Q: The target is fructose PTS transporter subunit IIA from Bacillota.

Target sequence: MKITDLLCLQGIDMNGEVANKEEAVDHLVDLMVGTGNISDKLAFKKGILAREAQSTTGIGEGIAIPHAQVAAVKKPGLAVMIVKDGVDYQSLDSQPARLFFMIAAPVDGGNIHLETLARLSGMLMDNDFKENLINASDAVEFLRLIDDKENEIVKVKEETDGTNYEVLAVTACPTGIAHTFMAAESLEAKAKEMNILFKVETNGATGPKNVLTAEEISKARCIIVAADKQVEMSRFDGRL

Starting minibinder sequence: SEARRRRARELQAEFEAFFARAQRNYEAGLEELRRGIGESDPEEFAILAAMPERQFFNRLRRKMDELLRRFEAAQ

Predicted starting complex, target first:
């Protein structure tokens, strides 16, 4: 199922004017009702609010994805709102949310809401694509951008993995996780082969490892950062 | 070349401060998400947690690119 199968022009507001999280939810609910797939507005809104109460769906970097799976939803749908100046959605990164995707899922639709979340997550990780969506001139261009991106992802998925820039950031873990250090060594070798300058600093129990000091790479200001401190060997072994 | 090395150390310190703040914010957000849905909906948690993780890496990459451009421009 494509994202564009869930979204129609009536469900897209390119210029949302809302002052706070409550107004944002109300506006998105109204947009969703306007697309004709909601049989009970209050029950749907209640489902949205119940999910938000567990944990904000303002996942950061200007994105929020409120969602609910409730009986009031007749068939799956999406509503989109763009608030160009952003609104406080109590996001995980404490930044305003500017791009909203509200997901409505029926209770007999299986895991359609999770599939939709996963597809949106994959697309929105591309920051340039996200900004293009926010700056789209109208809802028609918005839909075209999404359709183009979804077709692009299908193509990439059919090819060999993107060995390029997606592993450019190397995790340095103070806990000394060997898997992380081995990944860092592999990326350092590839980066040097590609004439990309970066520095790896690991502060594990064994001290600096595989690090040619900044002095040895004297012209370089190459800095490799281990950004995934949540990865430990025990996490992989015990299936935590 | 000593002046250059001092400049590089200053930019490295700036990055390390940025890294520490970004990491703390990312971990706090991840823990908030885990508390809210980590037990009740582990599949949703796994999906949602992937977004801030990649955004954290992208934020680090953008900052490193900025610092490198500033270092070269000072030449």
């Amino acid at each position: 199922m494509k994202i564009t199968d869930l979204l129609c022009l009536q469900g897209i507001d390119m210029n949302g004017e809302v002052a706070n999280k409550e107004e944002a939810v109300d506006h998105l609910v109204d947009l969703m009702v306007g697309t004709g797939n909601i049989s009970d507005k209050l029950a749907f809104k209640k489902g949205i609010l119940a999910r938000e109460a567990q944990s904000t769906t303002g996942i950061g970097e200007g994105i929020a994805i409120p969602h609910a799976q409730v009986a009031a939803v007749k068939k799956p749908g999406l509503a989109v709102m763009i608030v160009k100046d952003g609104v406080d959605y109590q996001s995980l990164d404490s930044q305003p949310a500017r791009l909203f995707f509200m997901i409505a899922a029926p209770v007999d639709g299986g895991n359609i809401h999770l599939e939709t979340l996963a597809r949106l997550s994959g697309m929105l990780m591309d920051n340039d694509f996200k900004e293009n969506l926010i700056n789209a001139s109208d809802a028609v261009e918005f839909l075209r951008l999404i359709d183009d991106k979804e077709n692009e992802i299908v193509k990439v998925k059919e090819e060999t993995d993107g060995t390029n820039y997606e592993v450019l950031a190397v995790t340095a873990c103070p806990t000394g996780i060997a898997h992380t250090f081995m990944a860092a060594e592999s990326l350092e070798a590839k980066a040097k082969e590609m004439n990309i300058l970066f520095k790896v600093e690991t502060n594990g129990a064994t001290g600096p490892k595989n690090v040619l000091t900044a002095e040895e790479i004297s012209k370089a200001r190459c800095i490799i950062v281990a950004a995934d401190k949540q990865v430990e060997m025990s996490r992989f072994d015990g299936r935590l | 070349s000593e002046a250059r090395r001092r400049r590089a150390r200053e930019l490295q310190a700036e990055f390390e401060a940025f890294f520490a703040r970004a990491q703390r914010n990312y971990e706090a957000g991840l823990e908030e998400l885990r508390r809210g849905i980590g037990e009740s909906d582990p599949e949703e948690f796994a999906i949602l947690a992937a977004m801030p993780e990649r955004q954290f890496f992208n934020r680090l990459r953008r900052k490193m690119d900025e610092l490198l451009r500033r270092f070269e421009a000072a030449q």

All structures and binding effects here are computed predictions, not measurements.

Is G29A predicted to improve on the starting binder, our first template?

A: No, it is roughly equal, so the template stays. In helix 1, alanine rests against target L92, which glycine only grazes, but the pose shifts and binder I37 loses target R51.

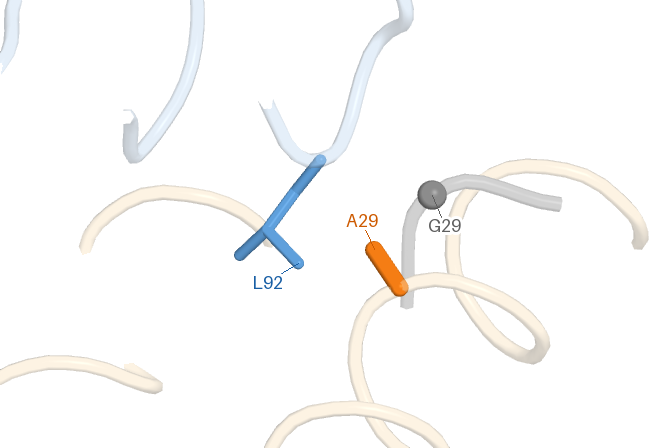
G29A beside target L92, with the old residue in gray, the new in orange and the target in blue. Only one of the repeated predictions is pictured each time, with dashes for its possible hydrogen bonds; the description keeps to bonds found in a majority of the models.

Q: Verdict on F57M?

A: Strongly detrimental in the prediction, with no reliable binding pose. Binder F57, in helix 2, has no steady target contact in this template, so its contacts don't explain the loss.

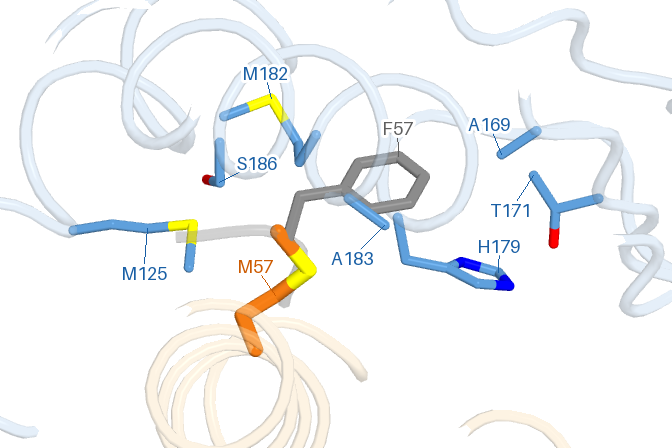
F57M with target residues including M125, H179 and M182.

Q: Is E72D likely to hurt the interaction?

A: No, predicted binding stays about the same, and the mutation is not kept. Neither acid holds a target contact at this helix 2 position, though the pose moves and binder R59 loses its salt bridge to target D93.

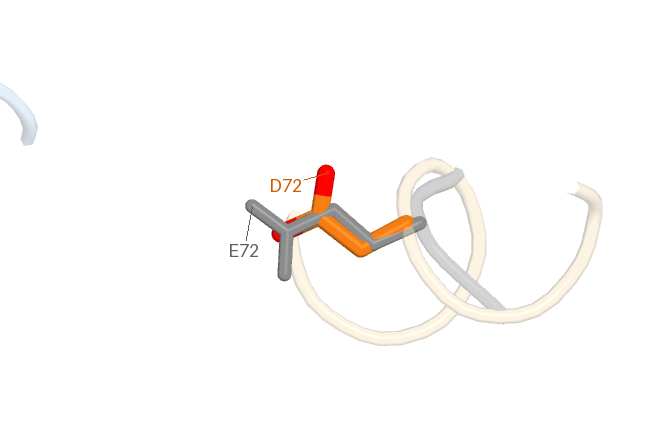
E72D, with the old binder laid onto the new pose and no target residue close enough to draw.

Q: What does E16S/R62K do to the strength of the complex?

A: It is predicted to weaken it, leaving the pose uncertain. Binder E16 has no steady partner, while R62 forms a salt bridge with target E61. Lysine keeps the charge but may not reproduce arginine's geometry, although either mutation could be responsible.

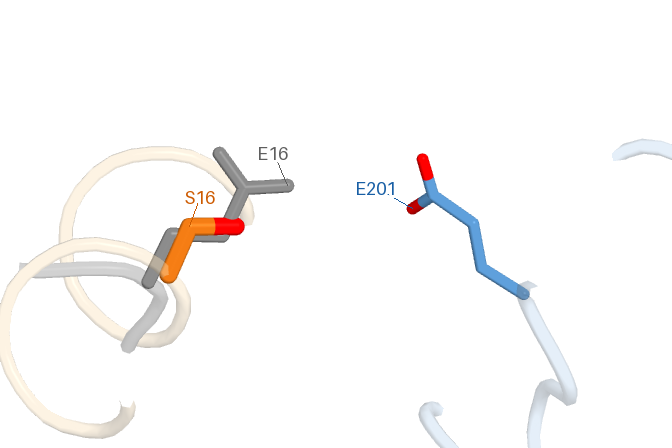
E16S near target E201, with the candidate laid onto the template's pose.

Q: Is A50I a predicted improvement on the template?

A: No, roughly equal, and it is not adopted. Isoleucine turns a faint helix 2 contact with target M125 into real packing, and the pose shifts, with no evident benefit.

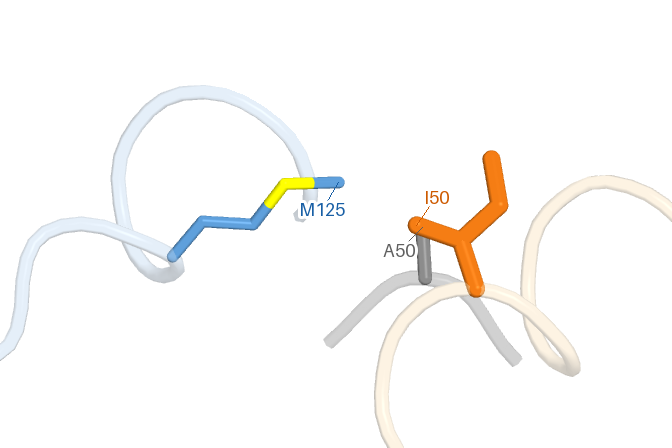
A50I beside target M125.

Q: Verdict on L33I/F56V/F57Y?

A: Predicted to be detrimental, with no dependable pose. Binder L33 only skims target R51, S55 and L92, and neither phenylalanine has a steady target contact, so the cause is unclear.

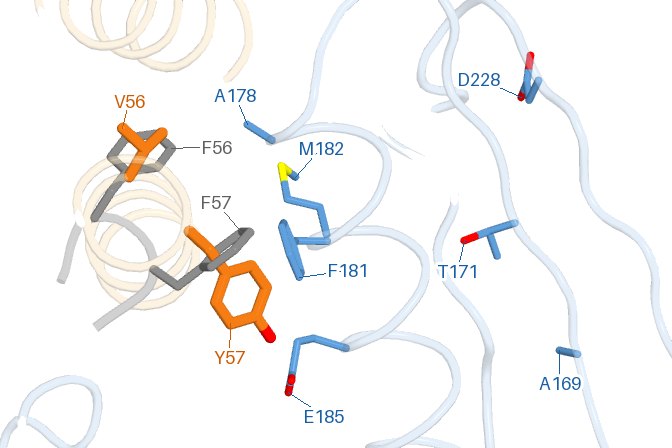
F57Y and F56V with target residues including A178, F181 and M182.

Q: Is Q55F likely to hurt binding?

A: No, it is predicted to help greatly, and this candidate becomes the template. Glutamine in helix 2 lies against target E61 alone, whereas phenylalanine also reaches I59, G60 and I63. The ring probably buries this partly hydrophobic loop, outweighing the lost salt bridge between binder R59 and target D93.

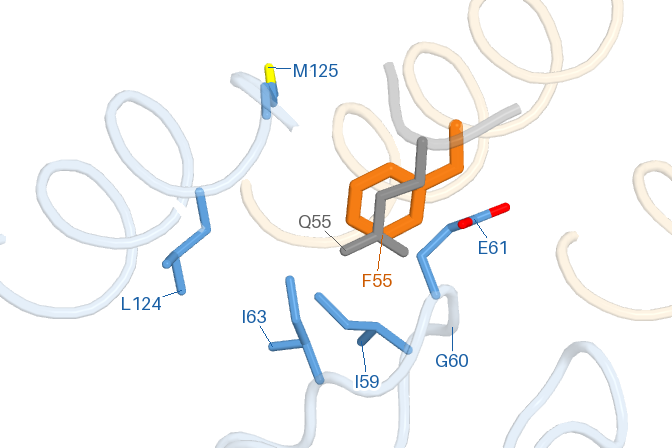
Q55F with target I59, G60, E61 and I63.

Q: What does L33P/F57M do to the strength of the complex?

A: It sharply weakens the modeled complex, and no clear pose emerges. Binder L33 has only glancing contacts, but proline may disrupt helix 1. Binder F57 now leans on target F181, an aromatic pairing that methionine cannot reproduce. Either change could matter.

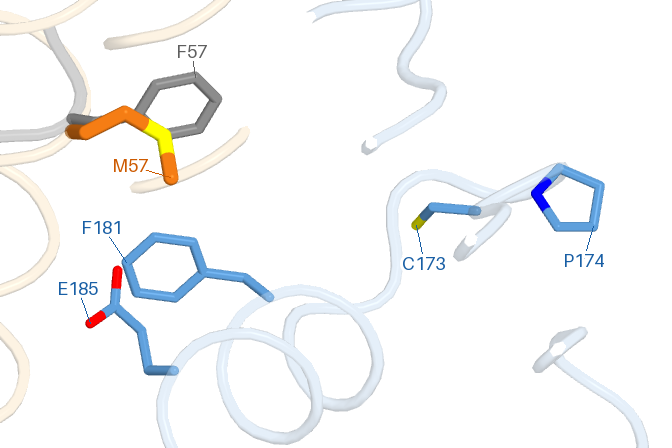
F57M with target C173, P174, F181 and E185.

Q: Is I47V/L48K/R59Q expected to improve on the template?

A: No, it is a large step backward, without a trustworthy pose. Binder I47 sits against target L114, L117 and A118, while L48 brushes target I59 and L117, among others, and R59 grazes target E61. Lysine at 48 may put a charge into hydrophobic surroundings, but its effect is not isolated.

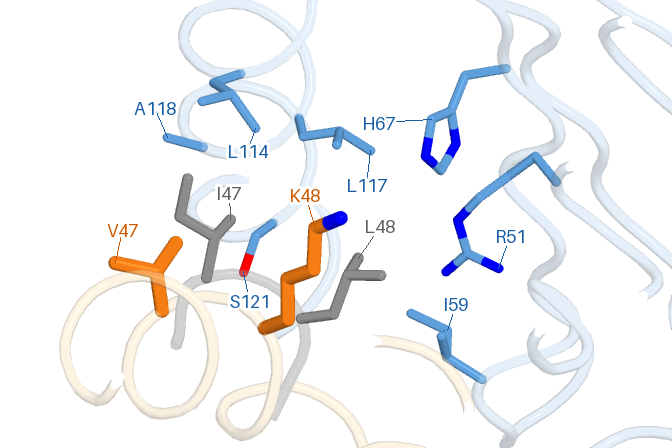
I47V and L48K laid onto the template's pose, near target I59, L114, L117 and A118.

Q: Verdict on I47V/A49T?

A: Detrimental, by prediction. The shorter valine keeps target L117 and A118 but loses L114, and threonine gives up alanine's faint contact with target T206. Binder E53 also loses its hydrogen bond to T206. Reduced hydrophobic coverage is one plausible cause.

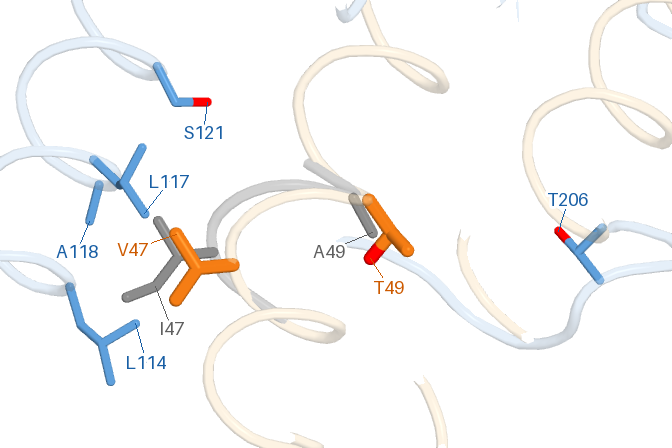
I47V and A49T with target L114, L117, A118 and T206.

Q: Is F55M likely to hurt the interaction?

A: Yes, it is predicted to hurt badly. Methionine retains target G60 and E61 but misses I59 and I63. The pose shifts, and binder F15 and F19 come away from target M182 and A178. Hydrophobicity alone seems insufficient here without the ring's broad, rigid shape.

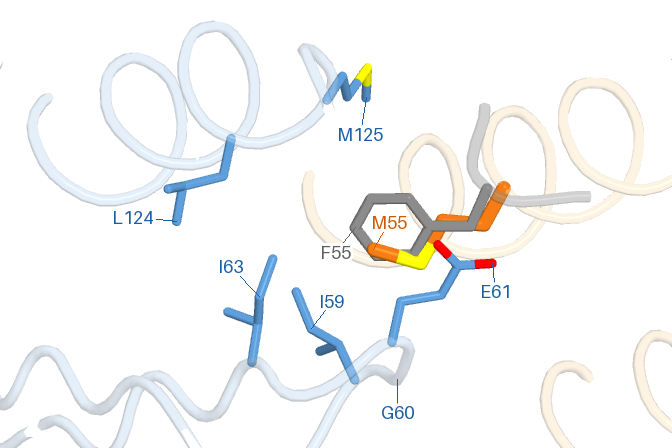
F55M with target I59, G60, E61 and I63.

Q: What does E27R/M51Q do to the strength of the complex?

A: It greatly weakens predicted binding and leaves the pose unresolved. Binder E27 hardly reaches target T175, but M51 nestles among target I59, I63, I65, S121 and L124. A polar amide in that largely hydrophobic pocket is the likelier, though unproven, cause.

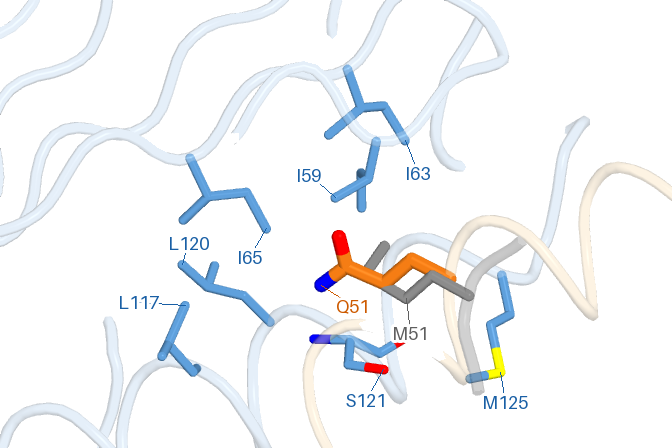
M51Q laid onto the template's pose, among target I59, I63, I65 and S121.

Q: Is Q23A/L48N predicted to be an improvement?

A: No, a major step backward, and the binder cannot be placed reliably. Alanine cannot make binder Q23's hydrogen bond to the backbone of target T175, and asparagine brings a polar group near target I59 and L117. Both could contribute.

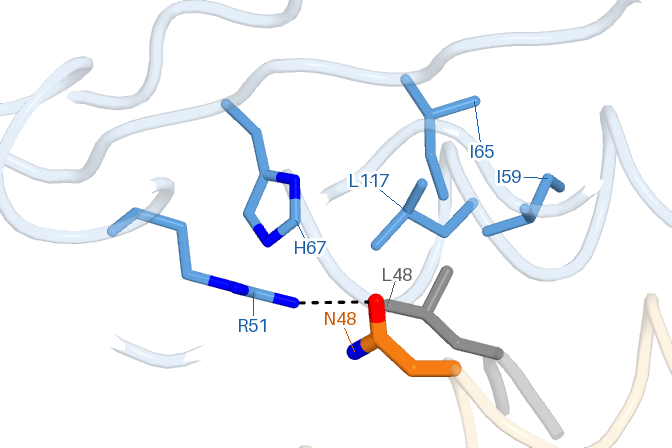
L48N with target R51, I59, H67 and L117.

Q: Verdict on E44R/I47E/R54N?

A: Severely detrimental as modeled, with no convincing pose. Binder E44 forms a salt bridge with target R51 and a hydrogen bond with H67, so arginine probably introduces repulsion. I47E puts a charge by target L114 and L117, and R54N shortens a side chain lying along target M125. Their effects cannot be separated.

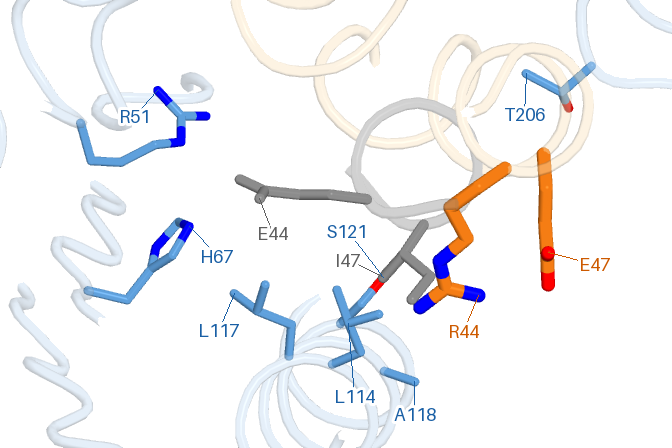
E44R and I47E laid onto the template's pose, near target R51, H67, L114 and L117.

Q: Is M51I/F57Y likely to hurt binding?

A: Yes, the predicted loss is large. Isoleucine keeps target I59 and S121 but loses I63, I65 and L124, while tyrosine still meets target F181. Binder F55 also loses target I59. The pocket may need methionine's long, unbranched shape, though tyrosine could share the blame.

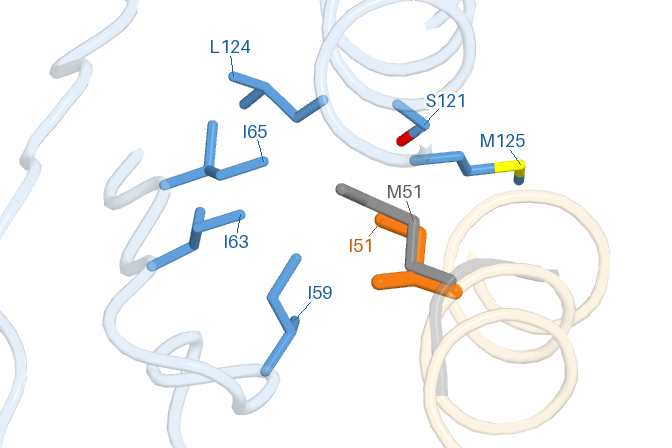
M51I with target I59, I63, I65, S121 and L124.

Q: What does Q12E/P52L do to the strength of the complex?

A: It is predicted to strengthen it, and both mutations enter the template. Glutamate keeps the hydrogen bond to target H179 and adds packing there. Leucine fits against target I59 and L92, which proline scarcely reaches, and binder L48 settles onto target I59 and L117. Fuller hydrophobic packing plausibly contributes.

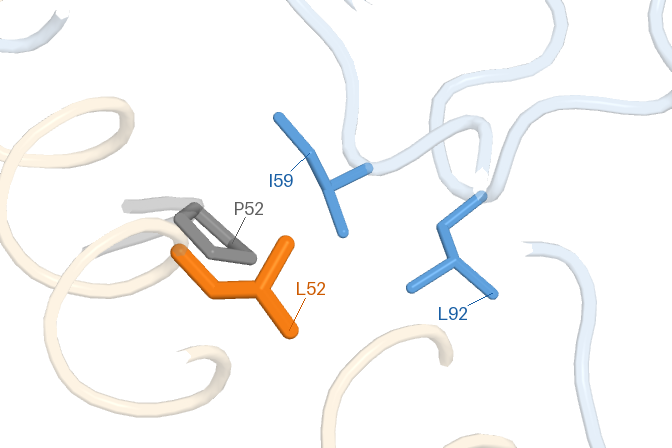
P52L with target I59 and L92.

Q: Is S1G/F19A/G29A expected to improve on the template?

A: Yes, it is an improvement and becomes the new template. Binder position 1 stays out of contact, F19A gives up most of its contact with target A178, and A29 meets target L92. Binder E16 gains a hydrogen bond to target H179, while L33 and F56 engage target L92 and I177, respectively. Removing the bulky ring may let the helices settle, but no mutation earns sole credit, and G29A alone is neutral in the starting binder.

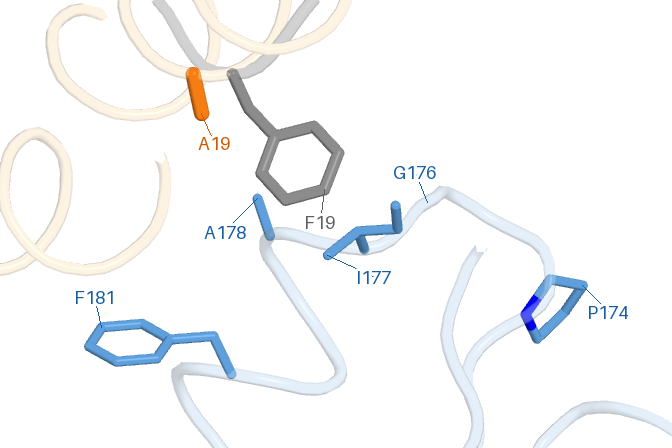
F19A with target I177, A178 and F181.

Q: Verdict on L52P/D65R?

A: Detrimental in the prediction, so the template stays. Proline keeps target I59 but loses L92, and binder L48 loses its packing with target I59 and L117. Neither residue at binder position 65 has a steady target contact. This supports leucine at 52 without isolating it.

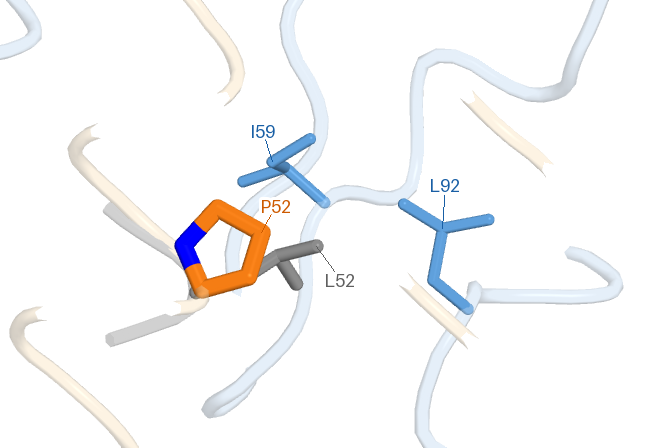
L52P with target I59 and L92.

Q: Which design is best overall?

A: The one carrying S1G/Q12E/F19A/G29A/P52L/Q55F. It is predicted to bind far better than the start, with a confidently modeled interface.

Final sequence: GEARRRRARELEAEFEAFAARAQRNYEAALEELRRGIGESDPEEFAILAAMLERFFFNRLRRKMDELLRRFEAAQ

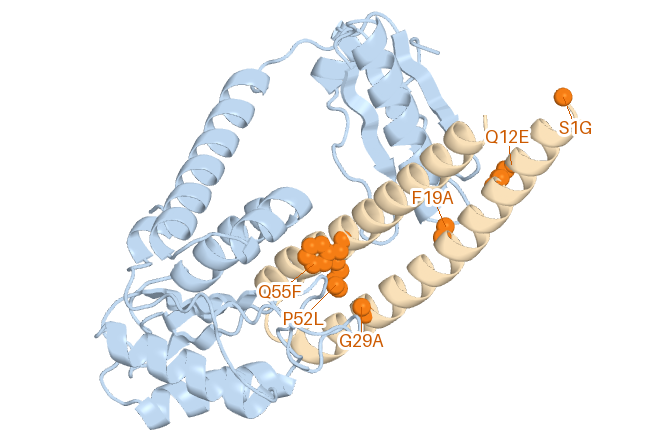
The final complex, with the target pale blue, the binder pale orange and side chains that differ from the start as orange spheres.

Q: What does this target want from a binder?

A: The predictions favor a hydrophobic face on helix 2. The clearest case is an aromatic ring at binder position 55, covering target I59, G60, E61 and I63. Combined mutations also point to methionine at 51, isoleucine at 47 and leucines at 48 and 52, which together cover target I59, I65, L92 and the helix from L114 to M125. Phenylalanine is favored at binder position 57, against target I177 and F181, and alanine is accommodated at 19 and 29 in helix 1.

Around that face, the favored design pairs charges: binder E44 with target R51, E53 with target K209, R61 with target E185, and R59 and R62 with target E61.

The predictions disfavor methionine at binder positions 55 and 57. Less certainly, since these changes come in combinations, they argue against polar or charged residues at 47, 48 and 51, a branched side chain at 51, a positive charge at 44, and proline at 33 or 52.